A surface rich in methionine and leucine offers a binder few side chains to hydrogen-bond with, so recognition must draw on nonpolar shape, exposed backbone and the charges at its rim. The site considered here, on an SCP2 sterol-binding domain-containing protein from Bacteroidota, poses this problem to an antibody Fv. All structures and binding outcomes below come from prediction, and none has been measured.

Target sequence: MDVKKFLFDLPNKANPDVLEGMSTLFHFDVADAGQFTVQLENGKLSVTEGFSGEPSCKVTTSAESFSKLISGDLNPMMAMMTGKLKISNPGEMLKYAKVFGLM

Starting Fv: VH: QVQLVQSGAEVKKPGSSVKVSCKASGGSFSNHTFSWVRQAPGQGLEYLGWIYPKNGNKKYNEKFKGRVTITADKSTSTAYMELSSLRSEDTAVYYCARGEREREKPPLLFYYWGQGTMVTVSS VL: DVVMTQSPLSLPVTLGQPASISCRSSQSLEDGGPWADLYWFQQRPGQSPRRLIYKISKRDSGVPDRFSGSGSGTDFTLKISRVEAEDVGVYYCMQTILEGFTFGQGTKLEIK

Predicted structure:
């Protein structure tokens, strides 16, 4: 999968009614795909290349692992245990993963 | 067949340390998660921590305030749990457990269990 | 962290009758979707725990089909359709979301 395209399509997939009143900022550091900022502010979800702002959660993985996590071929708990996925704030990830369409 | 064989029972004084071993046989070692759980007499199960021996990645239950150390020795296929600054309430049976293979879908935890190691802390 | 609360803590049952054990989590496990997992364990007297159920409802190999697991969100149930003498022991639920592992306090099943 094209990780950059997947992330940049997130704003087009999000349900705007669910996003109202929510605020968060994620950094995605995806080996072989790049660095990205995913931000939810004032009901708007945006994605940019590079790291900007102060993240509530940092996600580190590879393009291969990211693709497998999205497709359901890699269990997130096992990915963290085996070192294929690092999440600085698991509670924030759980709260927003479904909202972002990352699940 | 996979077996987890733990070290023998121990009697310890308060303030000392104990190191319990868990030797795995009958399968590969390094690509499985090993977890530690204890059970005080007449009480329930309490999680202590886990290790993934292939890369040494590990996590501890914060309740133990840095008193627990979990390690693995790939050359002997043995996982270890060390508990320091022992107190009488640390008297328990200590179990190791292993997950199923990473390739199994879904990856599963706590499938194989050791026989338990009784640790008695008495003054 | 997530707290798992079991009820009842003591469950006397007549042989051949059904038994039901409840496990409630302080946080919804559905928040993790396919990332969350819920296990059931059996511990017979004097033995190590044995895994019975994973993924809420899937029986491990060799577990009799009289055992079934169900539930979602915060509420989970282990059922035994016909209790047999070998079912005596303590039953534990355990959650694995992203933070770690938490056991329920256990339900002691006894034959009356």
């Amino acid at each position: 999968m094209d990780v950059k395209k997947f992330l940049f399509d997130l704003p087009n997939k999000a349900n705007p009614d669910v996003l109202e009143g929510m605020s968060t900022l994620f950094h995605f550091d995806v080996a072989d795909a790049g660095q990205f900022t995913v931000q939810l502010e004032n009901g708007k979800l945006s994605v940019t290349e590079g790291f900007s702002g102060e993240p509530s959660c940092k996600v580190t993985t590879s393009a291969e692992s990211f693709s497998k996590l999205i497709s359901g071929d890699l269990n997130p708990m096992m990915a963290m245990m085996t070192g294929k996925l690092k999440i600085s704030n698991p509670g924030e990830m759980l709260k927003y993963a479904k909202v972002f369409g990352l699940m | 067949q996979v077996q987890l064989v733990q070290s023998g029972a121990e009697v310890k004084k308060p303030g000392s340390s104990v190191k319990v071993s868990c030797k795995a046989s009958g399968g590969s070692f390094s690509n499985h998660t090993f977890s530690w759980v204890r059970q005080a007499p007449g009480q329930g199960l309490e999680y202590l921590g886990w290790i993934y021996p292939k890369n040494g990645n590990k996590k501890y239950n914060e309740k133990f305030k840095g008193r627990v150390t979990i390690t693995a020795d790939k050359s002997t296929s043995t996982a270890y749990m060390e508990l320091s600054s022992l107190r009488s309430e640390d008297t328990a049976v200590y179990y190791c457990a292993r997950g199923e293979r990473e390739r199994e879908k879904p990856p599963l935890l706590f499938y194989y269990w050791g026989q338990g190691t009784m640790v008695t802390v008495s003054s | 962290d997530v707290v798992m609360t079991q009820s009842p803590l003591s469950l006397p049952v007549t042989l051949g009758q059904p038994a039901s054990i409840s496990c409630r989590s302080s946080q919804s496990l559905e928040d993790g979707g396919p990332w969350a997992d819920l296990y059931w364990f059996q511990q017979r007297p004097g033995q190590s725990p044995r895994r019975l159920i994973y993924k809420i409802s899937k029986r491990d190999s060799g577990v009799p089909d009289r055992f079934s697991g169900s539930g979602s969100g915060t509420d989970f149930t282990l059922k035994i359709s016909r209790v047999e003498a070998e079912d005596v022991g303590v039953y534990y639920c355990m959650q694995t979301i992203l933070e770690g592992f938490t056991f329920g306090q256990g339900t002691k099943l006894e034959i009356k």

Numbering is sequential along each chain, and antibody residues are labelled heavy or light. At the start, heavy T33, W50, Y52 and L109 and light F101 surround target M81, while the light chain also covers target P76, M80, P90, M93, L94 and M103. Each candidate is made from the working design, the best so far, and compared with it.

## Candidate 1: light F101N

Light F101, in CDR-L3, rests against target M81, and F101N puts a small polar amide in place of its ring. Predicted binding is much weaker, and the change is dropped. No reliable pose emerges, but the loss of nonpolar cover for the methionine is a plausible cause.

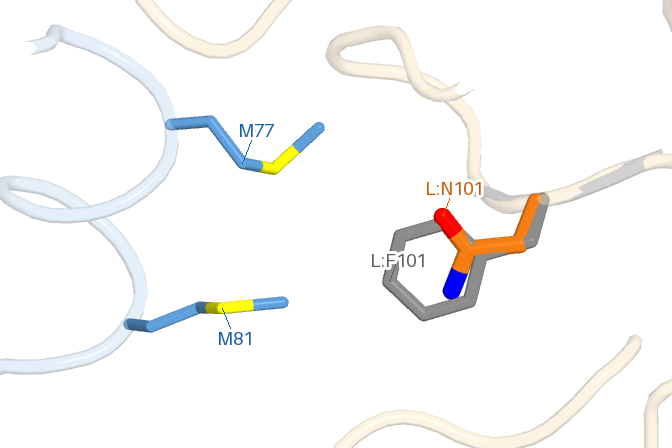
Light F101N laid onto the earlier pose, with the old side chain in gray, the new one in orange and target M77 and M81 in blue. Only one of the repeated predictions is pictured each time, with dashes for its possible hydrogen bonds; only those that persist from model to model count as bonds in the text.

## Candidate 2: heavy P106D

Heavy P106D replaces a CDR-H3 proline that has no consistent contact with the target. The change is predicted to strengthen binding greatly and enters the working design. The aspartate only grazes target N75 and M78. However, heavy E104 now lies against target L74 and forms a backbone-to-backbone hydrogen bond with target N75, which also bonds to the backbone of light P34. The benefit is probably indirect, as removing the proline may let the loop settle differently.

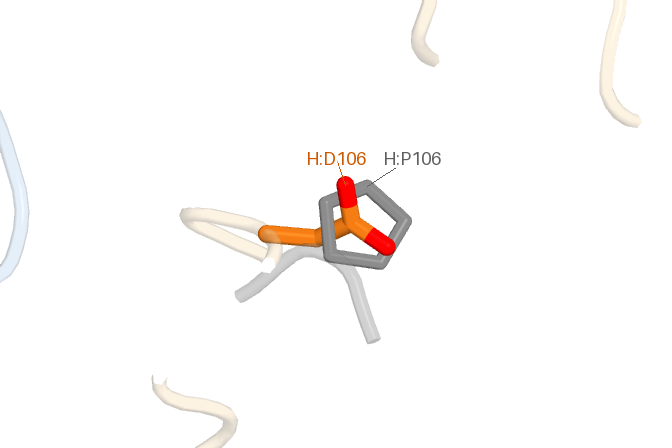
Heavy P106D, with no target residue near enough to be drawn.

## Candidate 3: light G33D

In CDR-L1, light G33D adds a charged side chain where glycine just brushes target M103. This is predicted to be very harmful, so glycine stays. The complex cannot be modelled with confidence. The loop may need glycine's flexibility, or a carboxylate may be poorly tolerated beside methionine.

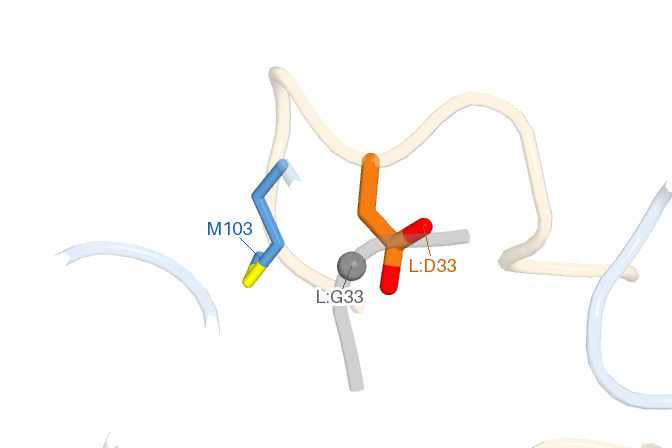
Light G33D laid onto the earlier pose, beside target M103.

## Candidate 4: heavy Y52T

Heavy Y52, in CDR-H2, lies across target M81 and T82. Shortening it with Y52T is predicted to weaken binding, and tyrosine is kept. Threonine hydrogen-bonds to the backbone of target M81, which apparently does not repay the lost ring packing.

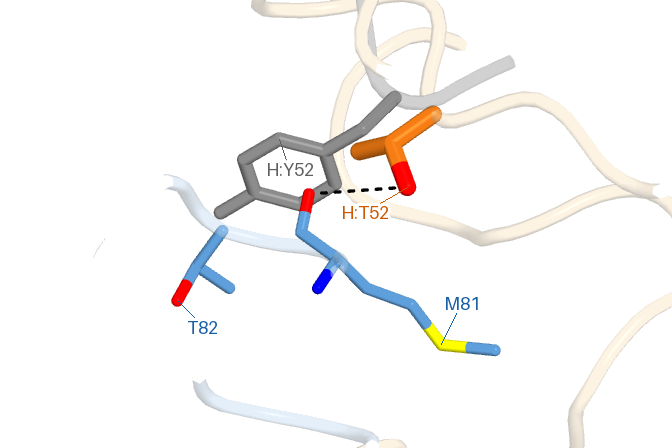
Heavy Y52T with target M81 and T82.

## Candidate 5: heavy Y52A

Heavy Y52A cuts the same side chain over target M81 and T82 down to a methyl group. Predicted binding is far weaker, and the candidate is set aside. Alanine scarcely reaches target M81, heavy N57 loses its hydrogen bond to that residue's backbone, and light W35 parts from target M93 and L94. These losses suggest that bulk here helps seat both chains.

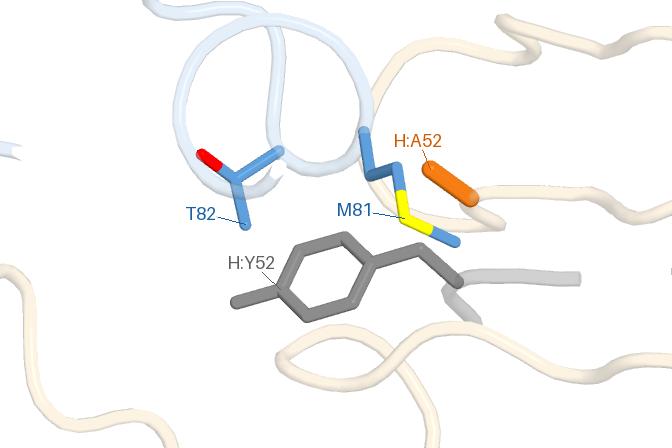
Heavy Y52A next to target M81 and T82.

## Candidate 6: light E99V

Light E99V puts a nonpolar side chain at a CDR-L3 position with no persistent target contact. Predicted binding is essentially unchanged, and glutamate remains. Valine does meet target M77 and M81, so added contact alone need not bring a gain.

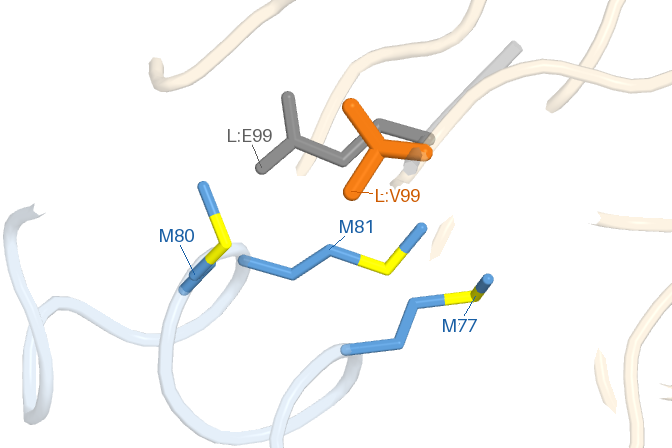
Light E99V with target M77, M80 and M81.

## Candidate 7: heavy K105Y

Heavy K105Y exchanges a CDR-H3 lysine lying against target D73 for tyrosine. The change is predicted to weaken binding severely and is not kept. With no dependable pose, the reason is uncertain, though a flexible, positive side chain may suit this acidic neighbour better than a rigid ring.

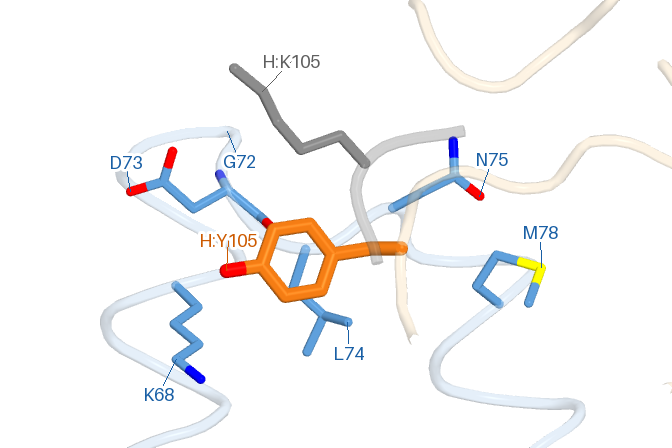
Heavy K105Y laid onto the earlier pose, near target K68, D73, L74 and N75.

## Candidate 8: light I97F

Light I97, in CDR-L3, touches target L94, and I97F enlarges it to an aromatic ring. Predicted binding is stronger, and this becomes the working design. Phenylalanine has the same partner, so the gain may reflect a broader or closer fit against the leucine.

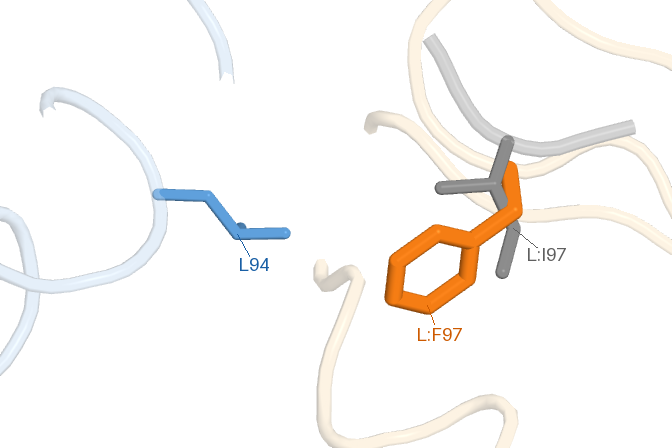
Light I97F beside target L94.

## Candidate 9: heavy W50M

Heavy W50M replaces the CDR-H2 tryptophan that flanks target M81. It is predicted to be harmful, and tryptophan stays. The new side chain still reaches target M81, but heavy T33 and L109 no longer do. The rigid indole probably holds the target methionine where its other neighbours can meet it.

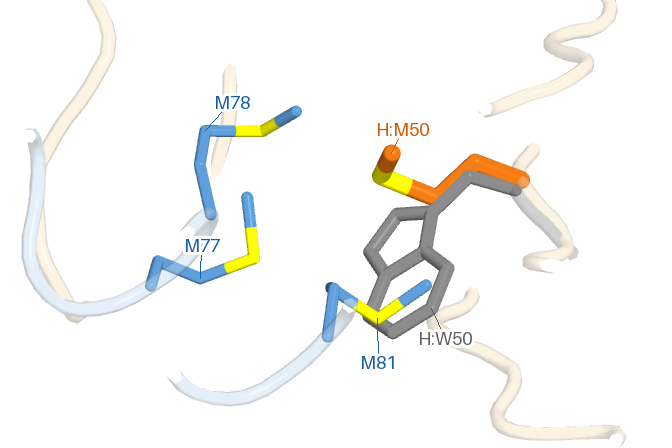
Heavy W50M with target M77, M78 and M81, the old binder laid onto the new pose.

## Candidate 10: heavy Y52L

Heavy Y52L offers target M81 and T82 a sizeable aliphatic group instead of the tyrosine ring. Predicted binding is weaker, leaving the working design as it is. Leucine keeps only the contact with target T82, suggesting that nonpolar character alone cannot replace the ring.

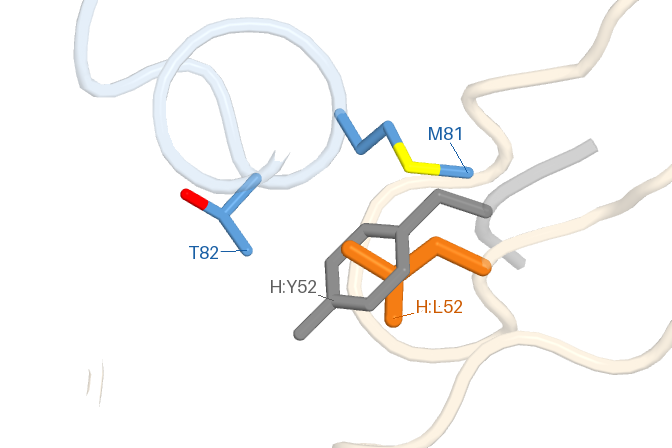
Heavy Y52L with target M81 and T82.

## Candidate 11: heavy Y52V

With heavy Y52V, the tyrosine spanning target M81 and T82 becomes a short, branched residue. This is predicted to weaken binding and is not carried forward. Valine touches only target M81. Taken together, the replacements point to a need for a broad side chain, with the smallest, alanine, faring worst.

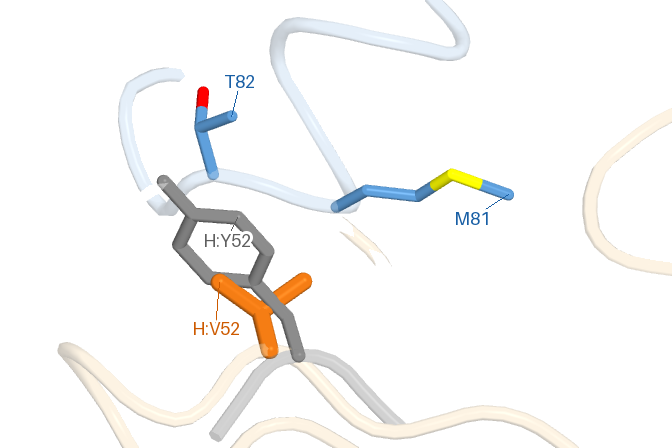
Heavy Y52V beside target M81 and T82.

## Candidate 12: heavy T33I and light T96A

Heavy T33I alters a CDR-H1 residue that contacts target M81, while light T96A alters a CDR-L3 residue that only skims target M77. Together they are predicted to be helpful, and both are kept. Isoleucine stays on target M81, and alanine settles against target M77. Heavy L109 gains target M78, and light F101 regains its starting contact with target M81 as heavy Y52 loses its own. Removing two hydroxyls may suit this methionine cluster, but neither change can be credited separately.

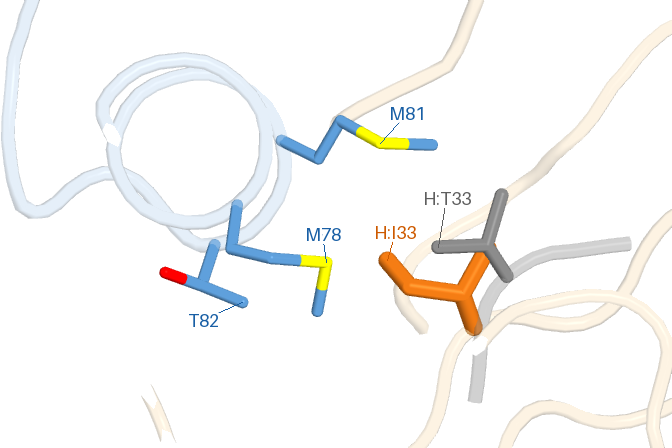
Heavy T33I with target M78, M81 and T82.

## Candidate 13: heavy K105Y

Heavy K105Y is now made in the updated working design, where lysine still lies against target D73. Predicted binding is again much weaker, and lysine is retained. The tyrosine sits on target L74, while heavy E104 loses that contact. The ring may displace its neighbour, besides removing a positive charge near target D73.

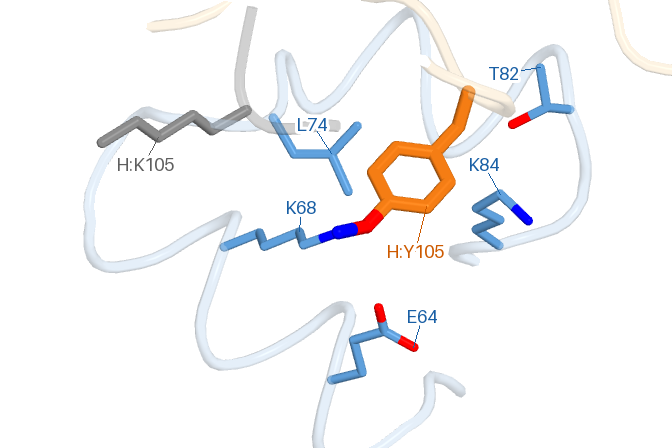
Heavy K105Y with target K68, L74 and K84, the old binder laid onto the new pose.

## Candidate 14: light E99I

Light E99 by now rests on target M80, and E99I removes its charge. The change is predicted to be harmless but no real help, so it is not adopted. Isoleucine touches target M80 and M81, heavy P107 reaches target M77, and light W35 adds target L85 and a hydrogen bond to the backbone of target L102. These extra contacts do not explain the level outcome.

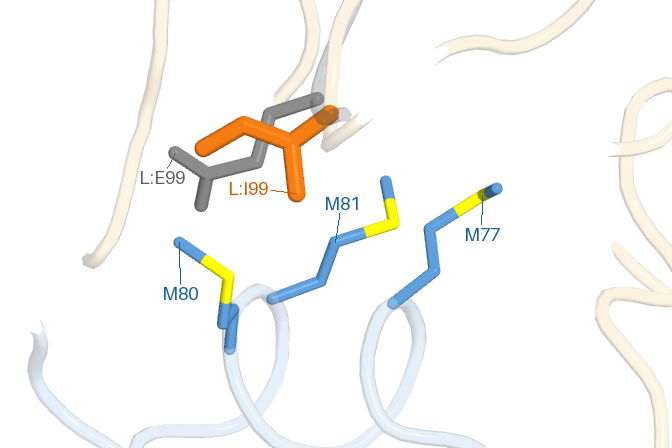
Light E99I near target M77, M80 and M81.

## Candidate 15: light G32V

Light G32V adds a branched side chain to a CDR-L1 glycine in marginal contact with target L94. It is predicted to strengthen binding and is kept. Valine fits against target L94, probably extending the nonpolar cover of that leucine. Heavy P107 and light W35 gain the same contacts as in candidate 14, where there is no net benefit, so the valine's own packing is the likelier cause.

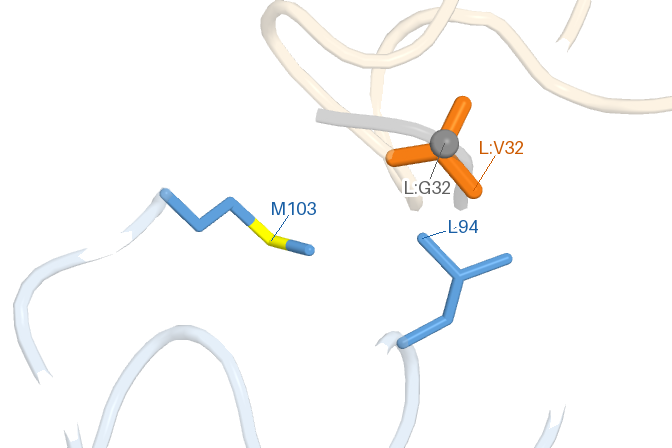
Light G32V with target L94 and M103.

## What the predictions favor

Candidate 15 is the best design overall, with predicted binding far stronger than at the start and a confidently modelled interface. It carries heavy T33I and P106D and light G32V, T96A and I97F.

Final Fv: VH: QVQLVQSGAEVKKPGSSVKVSCKASGGSFSNHIFSWVRQAPGQGLEYLGWIYPKNGNKKYNEKFKGRVTITADKSTSTAYMELSSLRSEDTAVYYCARGEREREKDPLLFYYWGQGTMVTVSS VL: DVVMTQSPLSLPVTLGQPASISCRSSQSLEDVGPWADLYWFQQRPGQSPRRLIYKISKRDSGVPDRFSGSGSGTDFTLKISRVEAEDVGVYYCMQAFLEGFTFGQGTKLEIK

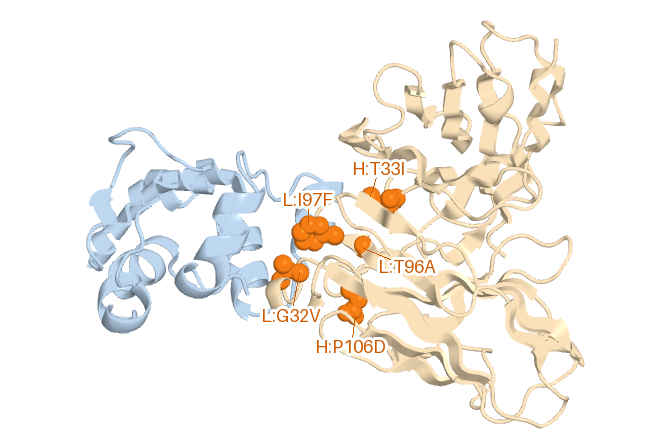
The final complex, with the target in pale blue, the binder in pale orange and side chains that differ from the start as orange spheres.

The predictions favor close nonpolar packing around two target residues. Target M81 is enclosed by heavy I33, W50 and L109 and light F101, with heavy Y52 on adjacent target T82 and light A96 on target M77. Target L94 is covered by light V32, W35, F97 and L98. Polar contacts frame these patches: heavy N55 and N57 bond to the target backbone, and heavy E104 forms salt bridges with target K68 and K84.

The preferred side chains are aromatic at heavy 50 and 52 and light 97 and 101, valine over glycine at light 32, and aspartate over proline at heavy 106. Heavy I33 and light A96 are supported only as a pair. The predictions argue against shrinking the aromatic residues, placing aspartate at light G33 or exchanging heavy K105 for tyrosine, and they show no gain from a nonpolar residue at light 99.